# Tuning a minibinder against an XRE family regulator

The starting design is a helical minibinder of 78 residues, and the prediction cannot say with confidence how it sits on its target, an XRE family transcriptional regulator from Burkholderiaceae. Every structure and binding outcome here is computed, and none has been measured.

Target sequence: MTPEQQLDFLQSANERDIAKYLATRVRGERVRAGFSQAAFAEKAGVALRTYKRFELHGVGSIETLARIFMAMGHARGFYTLFPQPKPTPQLTAVERVRSMNPTNTKPR

Starting binder sequence: SEKERAYRIAKRQVAYLYLAVDDDDPEIGRASQRALDALDAYEILGEGNDGERSDDLLRALIEALSALKRVLRRRAAQ

The two are predicted to dock like this:
Amino acid sequence: MTPEQQLDFLQSANERDIAKYLATRVRGERVRAGFSQAAFAEKAGVALRTYKRFELHGVGSIETLARIFMAMGHARGFYTLFPQPKPTPQLTAVERVRSMNPTNTKPR
Amino acid sequence: SEKERAYRIAKRQVAYLYLAVDDDDPEIGRASQRALDALDAYEILGEGNDGERSDDLLRALIEALSALKRVLRRRAAQ
């Protein structure tokens, strides 16, 4: 599926579809990285049967999902899922003084 | 419908076998991966649709499931 097709699918997906989509993406990455299910489950610290159920049905605890993302090196992806607003730039004291009219403001 | 029934049966059998297989065996690993790929493709692209593409995807799912069964039966005979 193309990125546009995936986005269109997700736009109308229910919660089960979203969970299964995530599991499918994880499975694809595991296979591309060359891990068996047993080897990857061990790497993630997840019981093999728990991991198989996640791959098959998209079910599991939040902790299980976190362990899987950590084992894939994707924990930082959670930051990008909920981006922080950009901070308003803070002017240094020097920058503030330079922006002032010298006749109207004293130096710090 | 017959198509919906065939899909539900195939899905249940893929799940039943996938939970039990040991994919440290490369042939079993490849066959189980192909079966789950075919199930996913049908669920994403074929389910809820009528037409040749949807029918082809369901046929591919059934064929991949049959291939997995053959691999498992061959291993059981050794």

Each round makes one mutation in the binder and compares the result with the reference, the best design up to that point.

## Round 1: Asp37Trp

What is the net effect on binding of Asp37Trp? A predicted net loss. The mutation replaces a small acid on the binder's second helix with a bulky aromatic ring. Neither version is placed reliably on the target, so contacts cannot explain the drop.

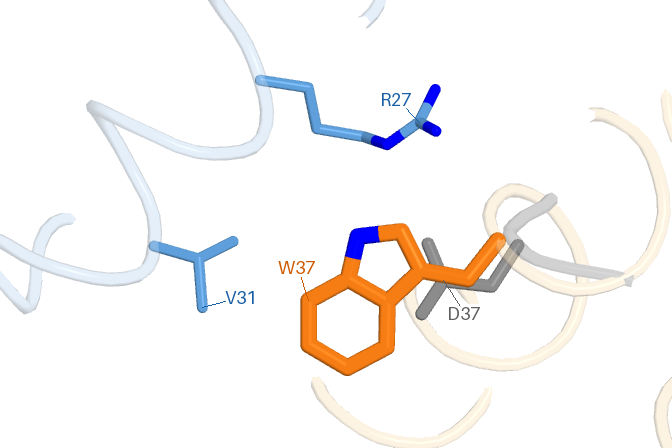
Asp37Trp with target Arg27 and Val31, showing the old side chain in gray, the new one in orange and target residues in blue. These views use one predicted model apiece and draw its polar contacts as dashes; the text follows the consensus of the predictions, so the two can differ.

## Round 2: Leu19Ile

What is the expected outcome of Leu19Ile? Probably diminished binding. Isoleucine keeps this first-helix position hydrophobic but branches closer to the backbone, which helices generally tolerate less well. That may contribute, though the binder's placement is uncertain before and after.

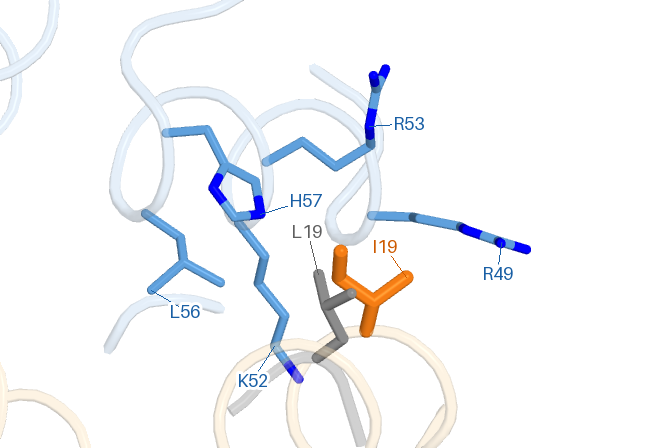
Leu19Ile with target Arg49, Lys52, Arg53, Leu56 and His57.

## Round 3: Glu43Asp

Up, down or flat: where does Glu43Asp send predicted binding? Flat. The acid on the second helix keeps its charge and shortens by one carbon, and the new aspartate only grazes target Phe9. The starting design remains the reference.

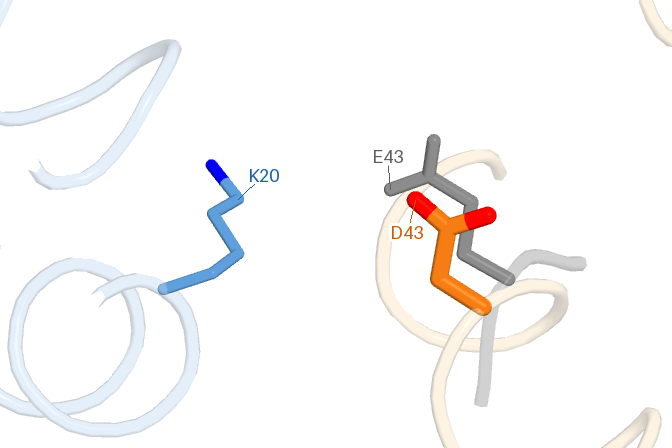
Glu43Asp with target Lys20.

## Round 4: Leu19Met

What's the likely effect of Leu19Met? A gain in predicted binding. The binder now takes up a definite position, with the methionine lying against target Arg49, Lys52, Arg53 and Leu56 and making a backbone hydrogen bond to Lys52.

Arginine and lysine carry their charges on long hydrocarbon stems, so even a basic patch can offer a greasy surface. Flexible, unbranched methionine plausibly follows that surface better than leucine or isoleucine. This variant becomes the reference.

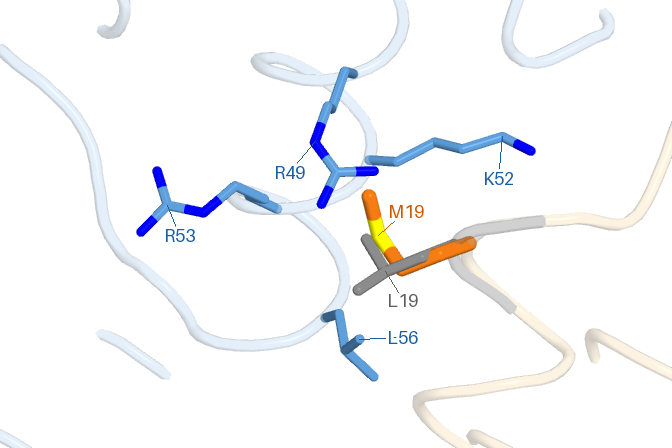
Leu19Met with target Arg49, Lys52, Arg53 and Leu56.

## Round 5: Leu36Asn

How does Leu36Asn look for binding? Very poor: predicted binding deteriorates sharply. In the reference, this leucine on the second helix rests against target Arg27 and Leu56. With asparagine the binder no longer docks convincingly, probably because a polar amide cannot replace that hydrophobic contact.

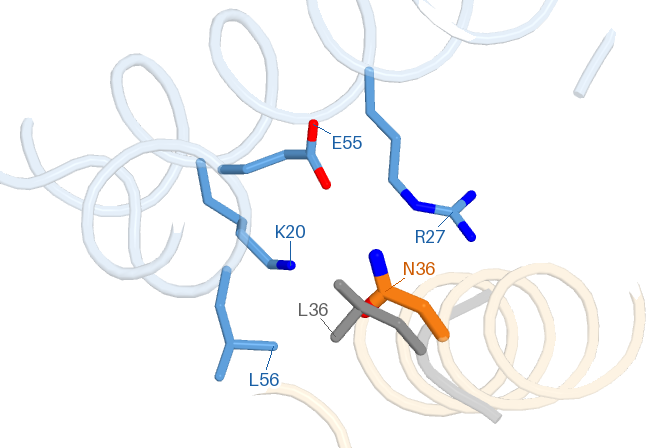
Leu36Asn with target Lys20, Arg27, Glu55 and Leu56.

## Round 6: Leu36Glu

What is the net effect of giving the reference Leu36Glu? A large net loss in predicted binding. An acid could in principle pair with target Arg27, but giving up the leucine again leaves the binder without a dependable placement. The spot between target Arg27 and Leu56 seems to need nonpolar packing more than an opposite charge.

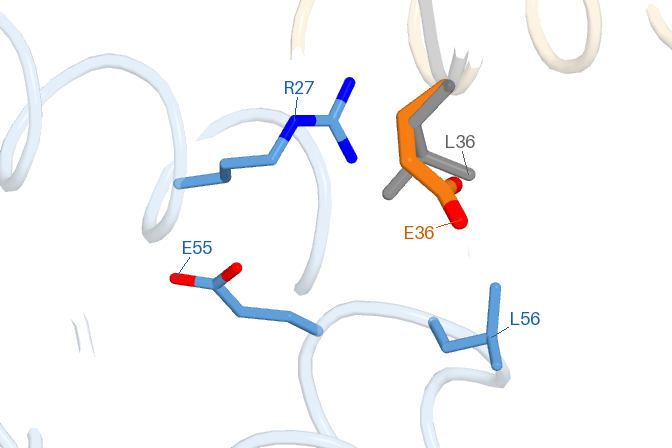
Leu36Glu laid onto the reference's pose, with target Arg27, Glu55 and Leu56.

## Round 7: Asp23Ser

What should we expect from Asp23Ser? Binding is predicted to be greatly diminished. From a binder loop, the aspartate forms a salt bridge with target Arg30, sits against Ser36 and Gln37, and hydrogen bonds to the Gln37 backbone. Serine is shorter and uncharged, and with it the pose becomes uncertain, suggesting that the acid serves as an anchor.

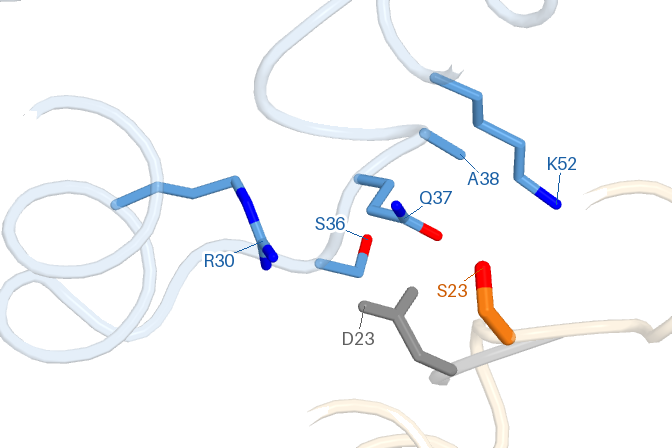
Asp23Ser laid onto the reference's pose, with target Arg30, Ser36, Gln37, Ala38 and Lys52.

## Round 8: Asp40Asn

Does Asp40Asn move predicted binding up, down or not at all? Up. The aspartate on the second helix has salt bridges with target Lys20 and Arg27 and a hydrogen bond to Thr24, while the neutral asparagine only brushes these residues.

The contacts alone do not explain a gain. One possibility is that stripping water from the charged group costs more than its salt bridges repay. Asp40Asn joins Leu19Met in the reference.

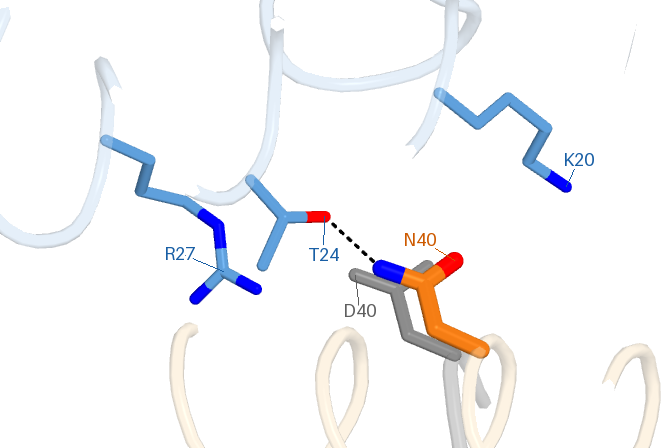
Asp40Asn with target Lys20, Thr24 and Arg27.

## Round 9: Met19Tyr

What is Met19Tyr likely to do? It brings a steep loss in predicted binding. Methionine nestles among target Arg49, Lys52, Arg53 and Leu56, whereas the tyrosine variant finds no clear seat on the target. A broad, rigid ring may be unable to fit where a slender chain can bend.

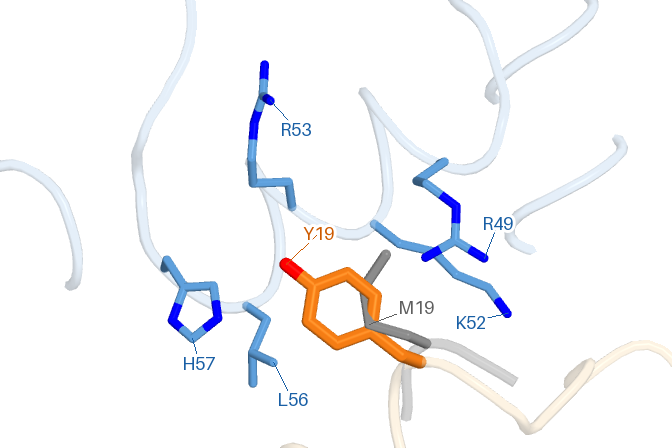
Met19Tyr with target Arg49, Lys52, Arg53, Leu56 and His57.

## Round 10: Met19Ser

How does Met19Ser look? Poor, with modelled binding far weaker. Replacing methionine's chain with a short hydroxyl also leaves the docking unresolved. Serine is presumably too small and polar to cover target Leu56 and the basic residues around it. Together, the substitutions here point to a need for length, flexibility and hydrophobicity at once.

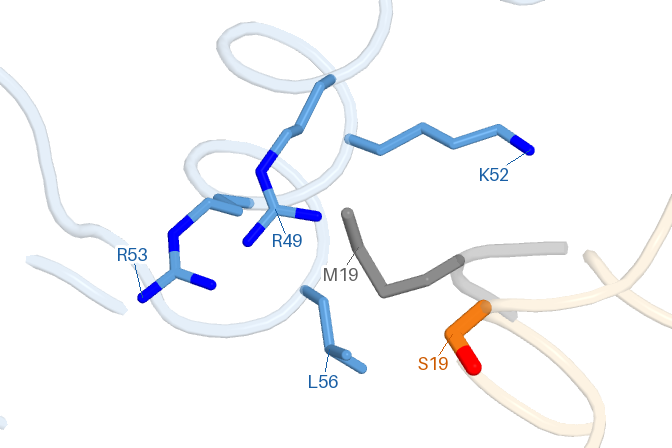
Met19Ser with target Arg49, Lys52, Arg53 and Leu56.

## Round 11: Ala20Arg

On balance, what does Ala20Arg do to binding? It gives a large predicted gain. At the end of the binder's first helix, alanine makes only glancing contact with target Lys52, and so does arginine. The contacts therefore leave the improvement unexplained, and a positive charge near a lysine is hardly an obvious benefit. Ala20Arg is carried forward with Leu19Met + Asp40Asn.

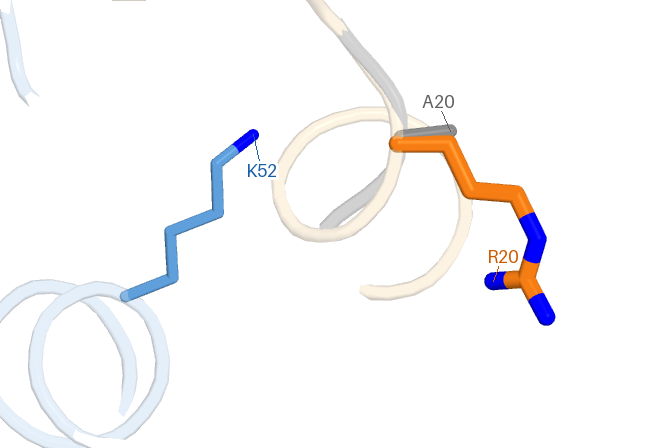
Ala20Arg with target Lys52.

## Round 12: Asn40His

What is the expected outcome of Asn40His? Probably much diminished binding. Where asparagine hardly engages the target, histidine hydrogen bonds to target Thr24 and Arg27 and to the backbone of Leu56. Meanwhile, binder Gln33 loses both its hydrogen bond and its packing with target Arg27.

The ring may gain its bonds at the expense of a better arrangement nearby. As with aspartate, more interactions at this position do not yield a better prediction.

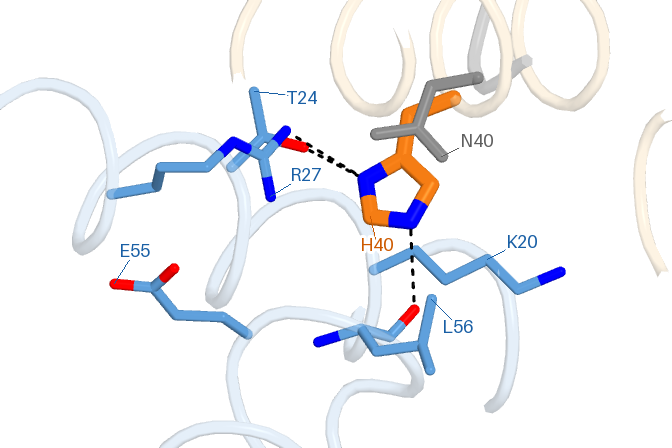
Asn40His with target Lys20, Thr24, Arg27, Glu55 and Leu56.

## Round 13: Asp23Ser

Up, down or flat: how does Asp23Ser affect predicted binding in the current reference? Down, by a wide margin. This time the binder stays docked, and serine touches and hydrogen bonds to target Gln37. The salt bridge to target Arg30 and the contact with Ser36 are gone, however, which strengthens the case that this loop needs a carboxylate.

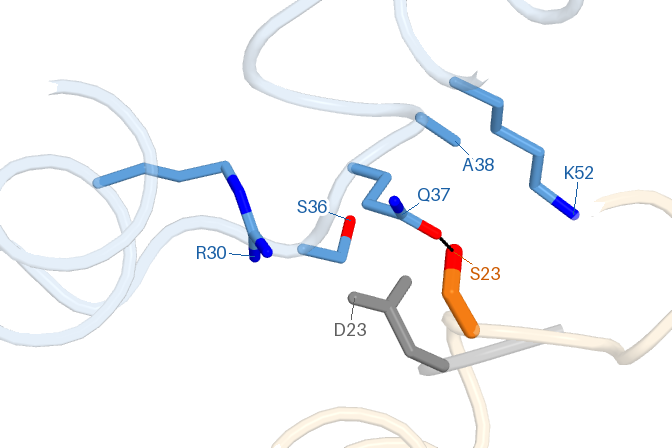
Asp23Ser with target Arg30, Ser36, Gln37, Ala38 and Lys52.

## Round 14: Gln33Glu

What's the likely effect of Gln33Glu? A loss in predicted binding. The glutamine, on the second helix, hydrogen bonds to target Arg27 and leans on Arg27 and Val31. Glutamate stays against target Arg27 and forms salt bridges with it and Arg30, but loses Val31 and puts its charge near target Glu55. Repulsion and reduced packing may outweigh the new ion pairs.

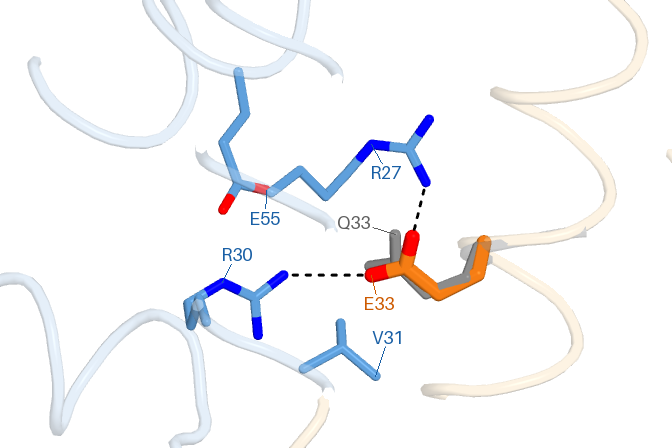
Gln33Glu with target Arg27, Arg30, Val31 and Glu55.

## Round 15: Glu43Arg

How do the prospects look for Glu43Arg? Poor: computed binding falls a long way. Glutamate forms a salt bridge with target Lys20. Arginine pairs with target Asp17 instead, but presses a positive charge against Lys20, and binder Gln33 loses its packing on target Arg27. The new bridge apparently cannot make up for these costs.

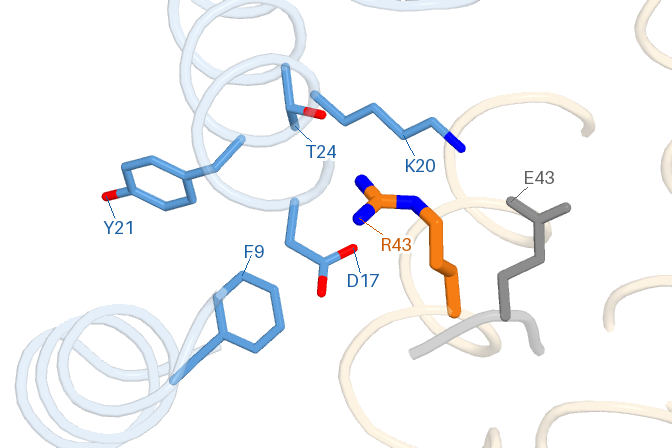
Glu43Arg with target Phe9, Asp17, Lys20, Tyr21 and Thr24.

## Round 16: Leu36His

What is the net result of Leu36His? A heavy loss in predicted binding. Histidine lies against target Arg27 and Leu56, as leucine does, but binder Gln33 no longer hydrogen bonds to Arg27. The ring may disturb that arginine, and like asparagine and glutamate it brings polarity to a spot that appears to prefer hydrocarbon.

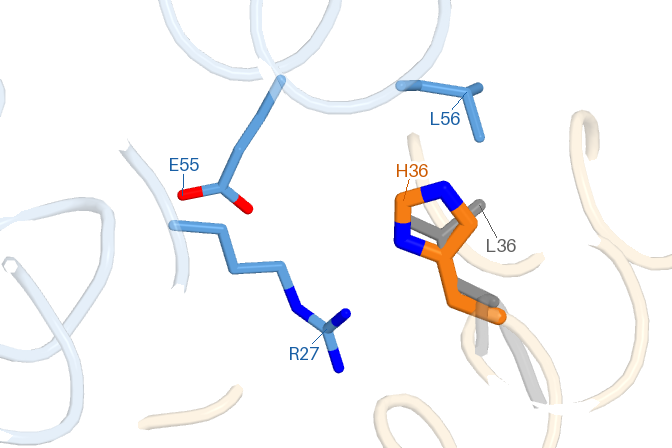
Leu36His with target Arg27, Glu55 and Leu56.

## Round 17: Gln33Trp

What outcome is expected for Gln33Trp? Weaker binding is the prediction. Tryptophan preserves the contact with target Arg27 and Val31 but gives up the hydrogen bond to Arg27. Alongside the glutamate result, this suggests that glutamine suits the site because it packs and hydrogen bonds without adding a charge.

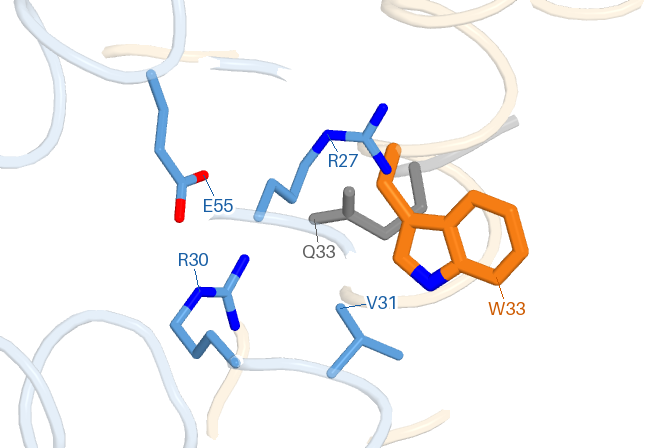
Gln33Trp with target Arg27, Arg30, Val31 and Glu55.

## Round 18: Val21Ile

Is predicted binding up, down or flat with Val21Ile? Down. The mutation adds one carbon to a side chain in the loop after the binder's first helix. Both versions make a backbone hydrogen bond to target Lys52, so the contacts offer no reason for the decline.

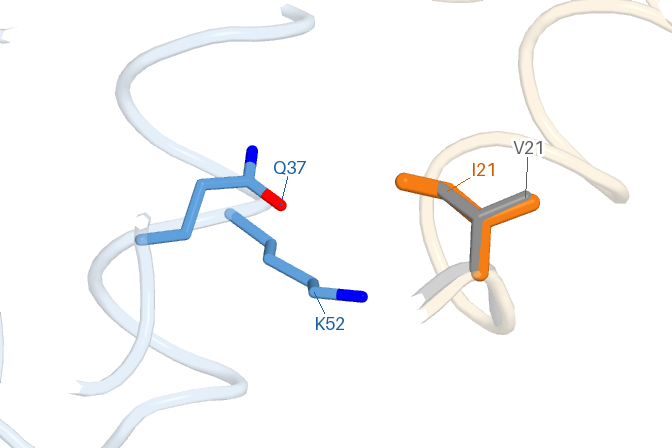
Val21Ile with target Gln37 and Lys52.

## Round 19: Tyr18Asn

What effect is Tyr18Asn likely to have? A major loss in predicted binding. This first-helix tyrosine hydrogen bonds to target Gln37 and Glu55, rests on Gln37 and Leu56, and makes a backbone hydrogen bond to Lys52. With asparagine, the binder cannot be placed with confidence. The small amide probably lacks both the ring's packing surface and the reach to the same partners.

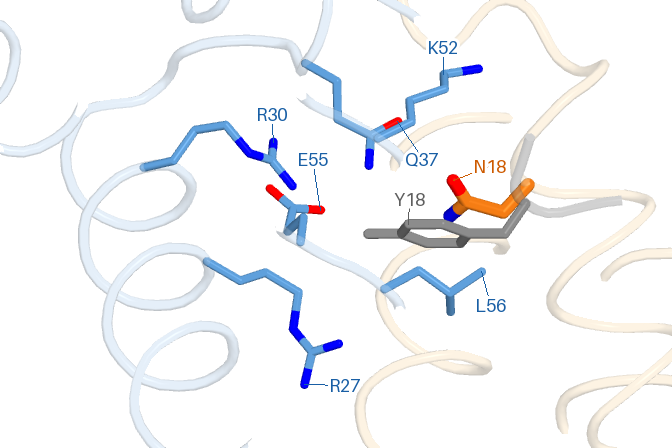
Tyr18Asn with target Arg27, Arg30, Gln37, Lys52, Glu55 and Leu56.

## The best design

The best design overall is the reference from round 11, Leu19Met + Ala20Arg + Asp40Asn. Its predicted binding is far better than the starting design's, and its interface is modelled with confidence.

Final binder sequence: SEKERAYRIAKRQVAYLYMRVDDDDPEIGRASQRALDALNAYEILGEGNDGERSDDLLRALIEALSALKRVLRRRAAQ

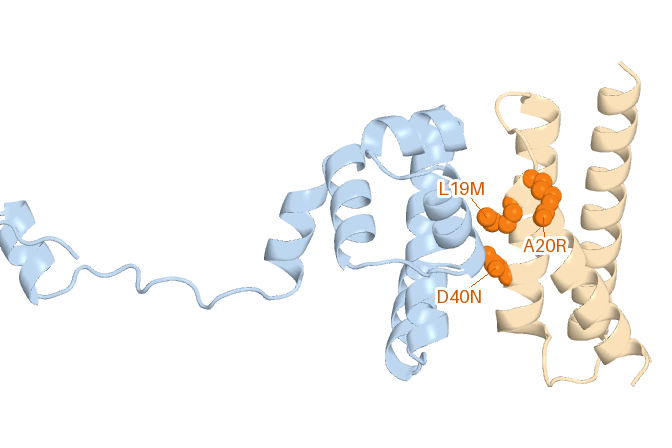
The whole final complex, with the target in pale blue, the binder in pale orange and the side chains that differ from the start as orange spheres.

## What this target wants from a binder

The predictions favor a hydrophobic center around target Leu56, covered by binder Ala15, Tyr18, Met19 and Leu36. Binder position 19 does best with a long, flexible, unbranched chain, position 36 with a nonpolar one, and position 18 with a ring that both packs and hydrogen bonds. Farther out, binder Ile44 rests on target Phe9, a contact no round tests.

Around that center, the favored design meets the target's basic residues with acids: binder Asp23 pairs with target Arg30, binder Asp37 with target Arg27, and binder Glu43 with target Lys20. Acids are not preferred everywhere, since neutral amides fare best among the residues tried at binder positions 33 and 40. Arginine is strongly favored over alanine at binder position 20, and valine does better than isoleucine at 21, both for reasons the contacts do not reveal.

The predictions argue against polar residues at binder position 36, tiny or aromatic ones at 19, a small amide at 18, and removing the charge at 23 or reversing it at 43. They also counsel care around target Arg27, where several weaker variants gain new bonds while losing contacts made by binder Gln33. A new interaction is best judged together with what it displaces.